Changing the interface of a nanobody against a DNA-deoxyinosine glycosylase

The target is DNA-deoxyinosine glycosylase from Flavobacterium.

Target sequence: MLKQALQPLIDNSTIILIMGTMAGEQSIAKQQYYANRGNLFWKILFAIFEEEFSTSYEDRKALVKKYNIGLWNVLKSCKREGSSDAKITEETINDFESLHKQFPNIKYVFFESKAAAKYFHKHTIPQEGITYITLPSTSGLNAGLTKTEKMEQWKAVAQAVFSKLEG

Starting nanobody, numbered sequentially along the chain: QVQLQESGGGLVQPGGSLRLSCAASGRTFSSYYISWFRQAPGKEREFVAVAGRSPSIKFYADSVQGRFTVSRDDAKNTVYLQMNSLKPEDTAVYYCAIRKTLGSRSSILYWGQGTQVTVSS

Backbone model:
């Protein structure tokens, strides 16, 4: 069965784009970003904005919309064993030149992991006028940092929100 | 009704420090967010800092990051802005504001009266 990539969660109000490498199996099956319960993405994102945590994808979409945050992934297609970014081969990337023409208000790109940043820089060049920041993976496979340590670095997302939306 | 009173402003030389306070009467801070804004002559009021309810949740404008520190004392209904390494471009009237959420400008409920900070040699 052909699995479909996640549609970008991006609109004309998006200022901050968060990009993973490629959606995992649970995210593809549910057609929801970061659907795996072991992934800390949503727990961290609600916490850094001091919003009440929710498992509802409708509430999760409302959170990122509220803060002008978009979601996408770096890879358009790849071969991967399971959901591990370490097992990716034959990758192609999404068209970021077209993305930035369609959504010119994006000023920050956060890579959800070092792997996402690696594949982005392997295949394309950063756009002028955009700030690129690499964050530690929120995947449960990233056992090298505690939740608190990951959250501390992920505060950069909220910092960017306040730098652009408040200023 | 809530009234917010800023204090601690004044004249200081470049490189100096000031500590601003924002005290509230008539309402506790515990369920709200407190932010600092500033307005230089001829400019729009701009965000400076916000203190979340948790001590670890603090965010700053790029222009003050690393030099200013926001803190809150909920028992005293007071928020502080420690301003270090002050520059002439920090000259402004500083306002505190109470708000319902961290990032929504529409959630600002009350503004303070402002306190003048002047950084000049």
């Amino acid at each position: 069965m052909l699995k479909q990539a996640l549609q970008p969660l991006i609109d004309n109000s998006t200022i901050i784009l968060i990009m993973g490498t490629m959606a995992g199996e649970q995210s593809i099956a549910k057609q929801q970003y970061y659907a795996n319960r072991g992934n800390l993405f949503w727990k961290i994102l609600f916490a850094i904005f001091e919003e009440e945590f929710s498992t509802s994808y409708e509430d999760r979409k409302a959170l990122v919309k509220k803060y002008n945050i978009g979601l996408w992934n770096v890879l358009k297609s790849c071969k991967r064993e399971g959901s591990s970014d370490a097992k990716i081969t034959e990758e192609t990337i999404n068209d970021f030149e077209s993305l930035h023409k369609q959504f010119p208000n994006i000023k920050y790109v956060f890579f959800e992991s070092k792997a996402a940043a690696k594949y982005f820089h392997k295949h394309t060049i950063p756009q002028e006028g955009i700030t690129y920041i690499t964050l530690p993976s929120t995947s449960g496979l990233n056992a090298g940092l505690t939740k608190t340590e990951k959250m501390e670095q992920w505060k950069a997302v909220a910092q960017a929100v306040f730098s652009k939306l408040e200023g | 009704q809530v009234q917010l009173q800023e204090s601690g402003g004044g004249l200081v030389q470049p490189g100096g420090s000031l500590r601003l306070s924002c005290a509230a009467s008539g309402r506790t801070f515990s369920s709200y967010y407190i932010s600092w804004f500033r307005q230089a002559p001829g400019k729009e009021r701009e965000f400076v800092a916000v203190a979340g309810r948790s001590p670890s949740i603090k965010f700053y404008a790029d222009s003050v990051q690393g030099r200013f520190t926001v803190s809150r004392d909920d028992a005293k209904n007071t928020v502080y802005l420690q301003m270090n390494s002050l520059k002439p471009e920090d000259t402004a009237v500083y306002y505190c504001a109470i708000r319902k959420t961290l990032g929504s400008r529409s959630s600002i409920l009350y503004w303070g009266q402002g306190t003048q900070v002047t950084v000049s040699s």

All structures and effects on binding are computed rather than measured, and each outcome reflects how a predicted interface scores.

1. G52H is a far poorer predicted binder than the starting design, which remains the baseline. Gly52, in the binder's CDR2, lies just within reach of target Glu50, and with histidine there the nanobody cannot be placed reliably on the target. Glycine has no side chain, so a plausible inference is that the site lacks room for a ring.

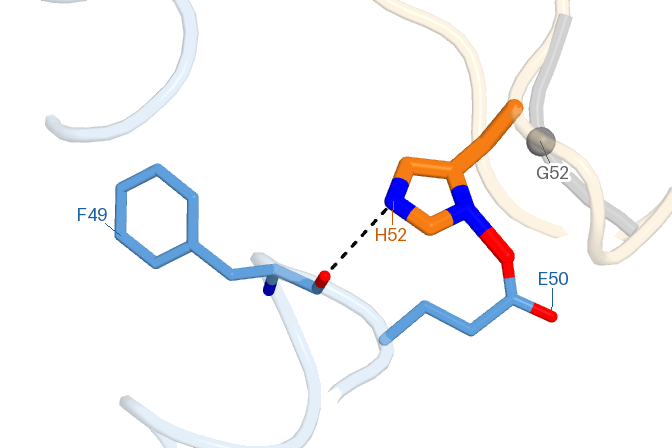
G52H beside target Phe49 and Glu50, with the old side chain in gray, the new one in orange and target residues in blue. Each close-up shows one of several predicted models, with close polar atoms joined by dashes; the text goes by what most predictions agree on, which may be fewer bonds.

2. L102F/R105K scores about level with the baseline and is not kept. In CDR3, Phe102 preserves the leucine's contacts with target Phe49, Glu50 and Phe162 and adds Tyr67. Binder Lys105, however, loses the hydrogen bond that arginine makes to the backbone of target Glu166. The two changes may offset each other, or neither may matter much.

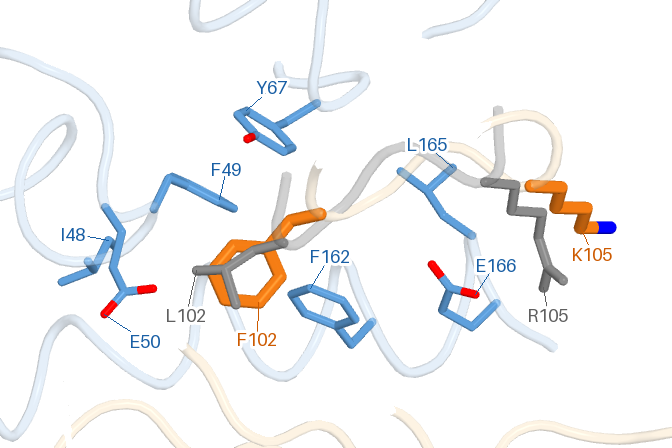
L102F/R105K with target Phe49, Glu50, Tyr67, Phe162 and Glu166.

3. For R53Y/T101D, the predicted effect is strongly negative. In the baseline, CDR2 Arg53 hydrogen bonds with target Glu50, while CDR3 Thr101 only grazes target Lys66. The mutant has no dependable modelled position, so its contacts offer no explanation. Losing a positive charge near the glutamate could contribute.

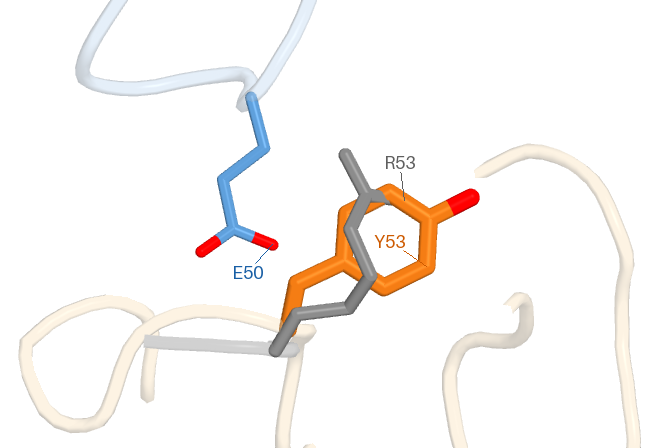
R53Y near target Glu50, with the mutant laid onto the baseline's pose.

4. V50Y/G103W is predicted to impair binding. In CDR2, Tyr50 keeps the valine's contact with target Phe162 and adds a hydrogen bond to target Glu50. In CDR3, Trp103 rests against target Lys66, whereas glycine makes only glancing contacts. Meanwhile, binder Tyr33 loses its hold on target Glu50, and binder Ile57 parts from target Ile48, suggesting that the added bulk disturbs existing contacts.

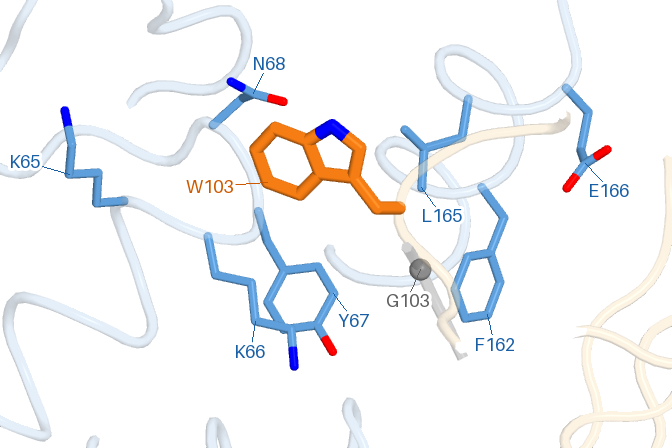
G103W with target Lys66, Tyr67, Phe162 and Glu166.

5. With F59Y, predicted affinity is much higher, and this mutant becomes the baseline. Phe59 in CDR2 lies against target Lys155, Ala158, Gln159 and Phe162, all in helical structure. Tyrosine retains most of that packing and adds a hydrogen bond to the backbone of target Ile48. The new hydroxyl probably anchors the ring, and the gain comes even though binder Arg99 loses its salt bridge with target Glu166.

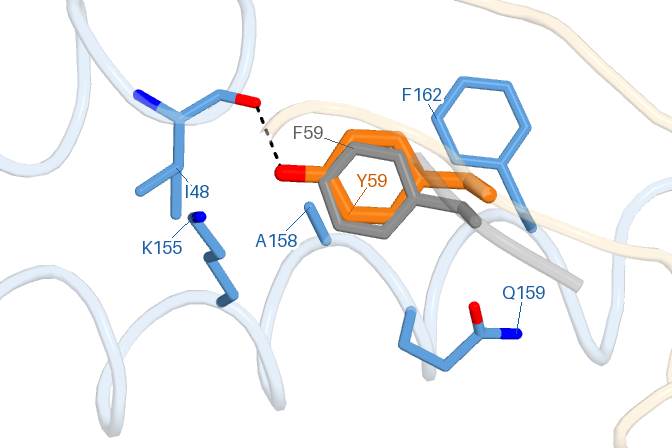
F59Y among target Ile48, Lys155, Ala158, Gln159 and Phe162.

6. S56R/Y59T scores far below the new baseline. Before the changes, CDR2 Ser56 hydrogen bonds to target Lys155 through both backbone and side chain, and binder Tyr59 links target Ile48 to the surface around Phe162. Afterward, the modelled complex is too uncertain to read. Threonine is presumably too short to replace the ring, and arginine may repel the lysine.

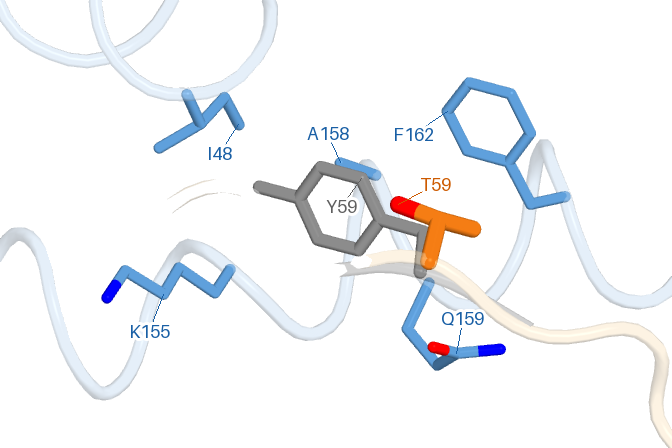
Y59T laid onto the baseline's pose, near target Ile48, Ala158, Gln159 and Phe162.

7. S56E/L102F is a poorer predicted binder than the baseline. Binder Glu56 keeps only the backbone hydrogen bond to target Lys155 and forms no salt bridge, despite its complementary charge. Binder Phe102 stays against target Phe162 but trades Phe49 for Tyr67, and its backbone bonds to target Lys66 and Tyr67. Binder Ile57 also loses contact with target Ile48. The decline cannot be assigned to either change alone.

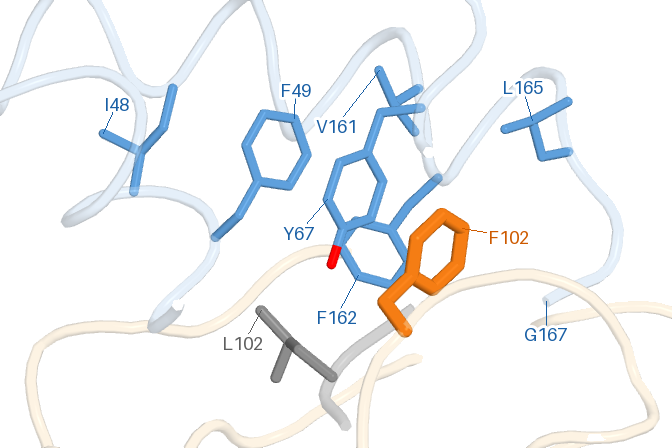
L102F with target Phe49, Tyr67, Val161 and Phe162.

8. Predicted affinity is lower for Y33V/I57R. In CDR1, valine gives up the packing and hydrogen bonds that Tyr33 makes with target Glu50, although binder Arg53 gains a salt bridge to that glutamate. In CDR2, Arg57 keeps the isoleucine's contacts with target Ile48 and Glu50 and bonds to the backbone of Ala47, but no longer meets Lys155. Binder Ser56 also loses a hydrogen bond to that lysine. Either change could be responsible.

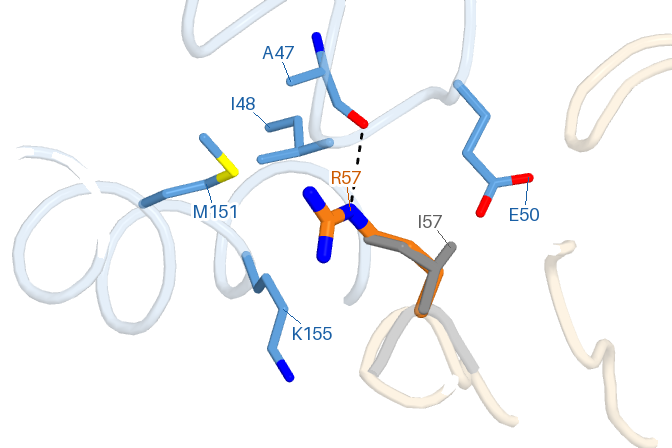
I57R with target Ala47, Ile48, Glu50 and Lys155.

9. S56H/Y59T is predicted to impair binding severely. The baseline's hydrogen bonds from binder Ser56 to target Lys155 and from binder Tyr59 to target Ile48 give way to a complex with no trustworthy arrangement. Mutant 6 shares Y59T and fares similarly, which casts suspicion on the loss of the ring, although both mutants also replace Ser56.

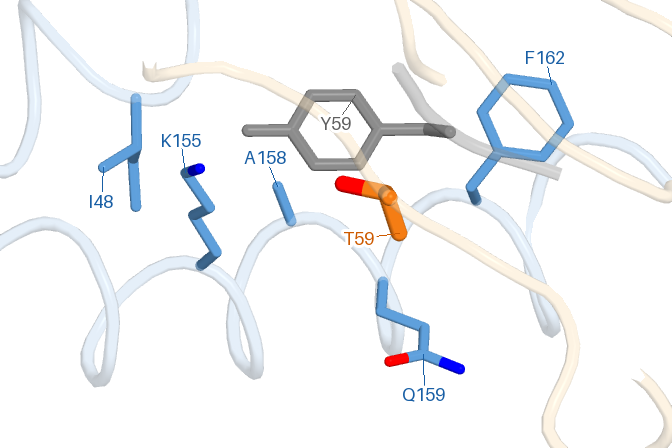
Y59T beside target Ile48, Lys155, Ala158, Gln159 and Phe162.

10. The predicted effect of I57V/T101A is negative. Binder Ile57 reaches target Ile48, Glu50 and Lys155, whereas valine, one carbon smaller, holds only Glu50. At binder position 101, threonine and alanine alike merely brush the target. Lost packing at position 57 is therefore the likelier cause, though it is not isolated, and the return of the salt bridge from binder Arg99 to target Glu166 does not compensate.

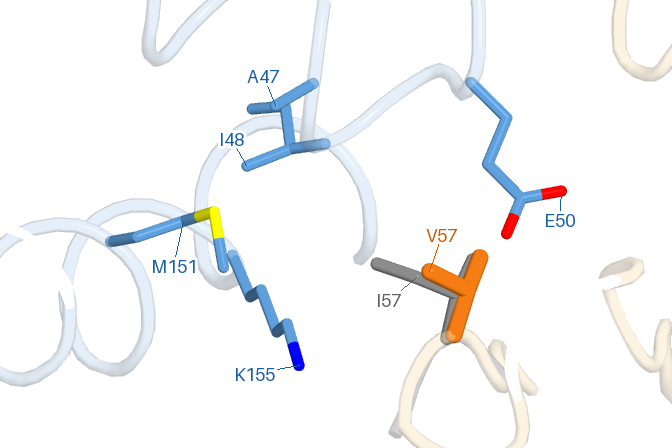
I57V near target Ile48, Glu50, Met151 and Lys155.

11. S56D/S104P scores above the baseline, and both changes are carried forward. Binder Asp56 keeps the backbone bond to target Lys155 and replaces the serine's side-chain hydrogen bond with a salt bridge, despite the like charge of target Glu152 nearby. The longer glutamate in mutant 7 makes no such bridge, so length may matter.
In CDR3, Pro104 settles against target Lys66, which serine only skims, while binder Thr101 and Gly103 gain hydrogen bonds to target Lys66 and Tyr67, respectively. Proline may steady the loop, but the credit belongs to the pair.

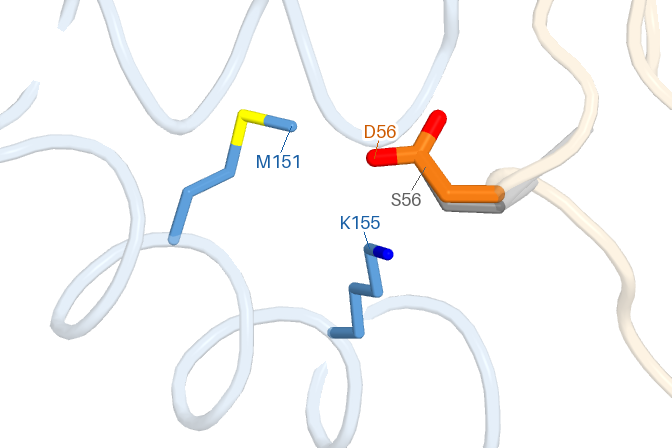
S56D beside target Met151 and Lys155.

12. Y59F lowers predicted affinity, so tyrosine stays. Binder Phe59 covers target Ala158, Gln159 and Phe162 just as tyrosine does, but cannot hydrogen bond to the backbone of target Ile48. This reversal of mutant 5 isolates the hydroxyl and supports its value in a second sequence background.

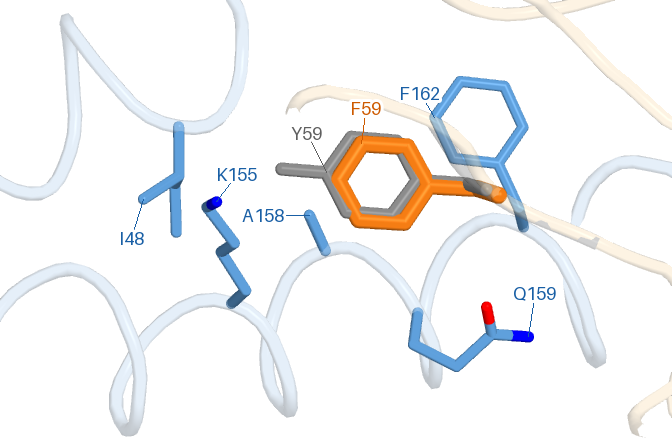
Y59F with target Ile48, Ala158, Gln159 and Phe162.

13. Y33P/P55A is a better predicted binder and becomes the baseline. Binder Pro33 surrenders the tyrosine's packing and hydrogen bonds with target Glu50, while binder Arg53 gains a salt bridge and a hydrogen bond there. Neither proline nor alanine at CDR2 position 55 contacts the target consistently. In CDR3, Pro104 shifts from target Lys66 to Tyr67, and the hydrogen bonds gained in mutant 11 disappear. Because Arg53 makes the same gains in the lower-scoring mutant 8, contacts alone do not explain this result; loop shape may contribute.

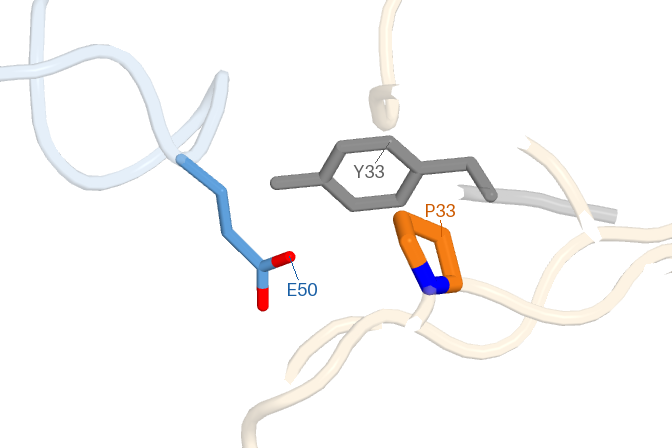
Y33P beside target Glu50.

14. Y59W scores far below the baseline. Like tyrosine, binder Trp59 lies against target Lys155, Ala158, Gln159 and Phe162, but it lacks the bond to the backbone of Ile48. In the binder's framework, Asp62 loses its hydrogen bond to target Ser163 as Gln65 gains one to target Gln159. A larger aromatic ring appears to be no substitute for a well-placed hydroxyl.

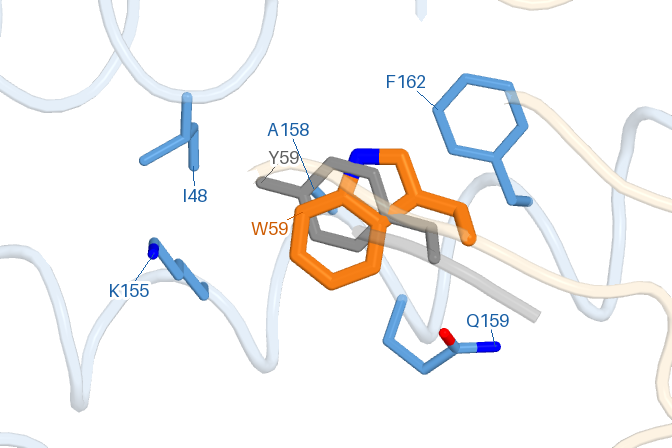
Y59W among target Ile48, Lys155, Ala158, Gln159 and Phe162.

15. R99P/G103N has a negative predicted effect and is not kept. In CDR3, Asn103 goes beyond the glycine's light contacts, bonding to the backbone of target Lys66 and leaning on Tyr67. However, binder Pro99 loses the arginine's salt bridge with target Glu166, binder Pro104 leaves target Tyr67, and binder Asp62 loses its hydrogen bond to target Ser163. These losses seem to outweigh the gains.

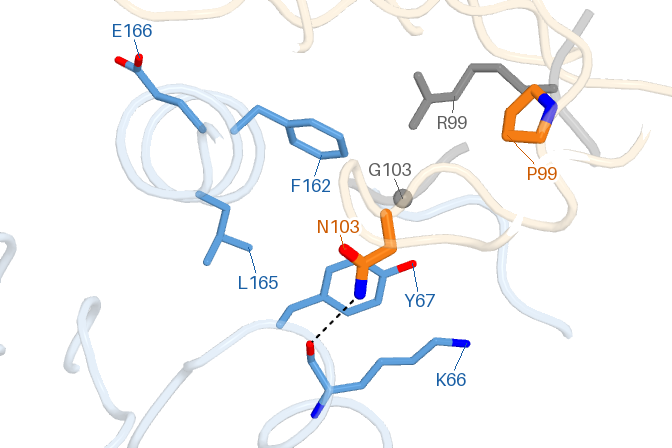
R99P/G103N with target Lys66, Tyr67, Phe162 and Glu166.

The best design overall is mutant 13, which carries Y33P/P55A/S56D/F59Y/S104P. It is a far better predicted binder than the starting nanobody, and its interface is modelled with confidence.

Final sequence: QVQLQESGGGLVQPGGSLRLSCAASGRTFSSYPISWFRQAPGKEREFVAVAGRSADIKYYADSVQGRFTVSRDDAKNTVYLQMNSLKPEDTAVYYCAIRKTLGPRSSILYWGQGTQVTVSS

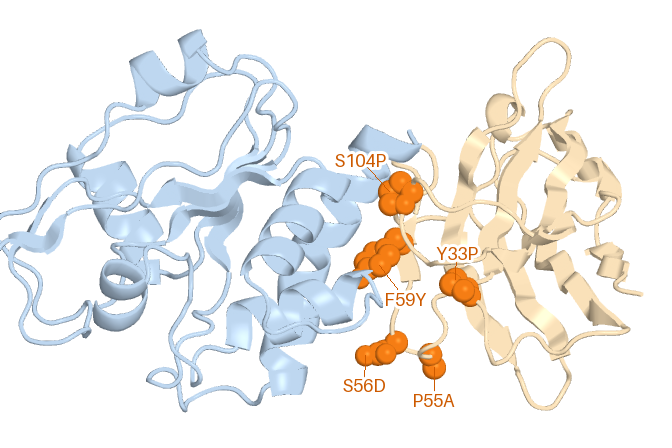
The whole final complex, with the target in pale blue, the binder in pale orange and side chains that differ from the start as orange spheres.

Against this target, the predictions most clearly favor tyrosine at binder position 59, where the ring covers the helical surface from target Lys155 to Phe162 and the hydroxyl reaches the backbone of target Ile48. On the less direct evidence of paired changes, they also favor complementary charges in CDR2, with Asp56 facing target Lys155 and Arg53 facing target Glu50, and isoleucine at position 57. Binder Pro33 with Ala55 is favored as a pair, as is Pro104 with Asp56.

In the final model, binder Phe47, Val50, Leu102 and Pro104 join Tyr59 in a largely hydrophobic cluster around target Phe162. Polar support comes from binder Asp62, Arg99 and Arg105, which meet target Ser163, Glu166 and Asn68, respectively.

The predictions disfavor histidine in place of binder Gly52, and phenylalanine or tryptophan at position 59. Mutants carrying Thr59, a long or bulky residue at 56, or a replacement for Gly103 also score lower, though always alongside another change. Larger side chains that add contacts while displacing established ones bring no predicted gain here.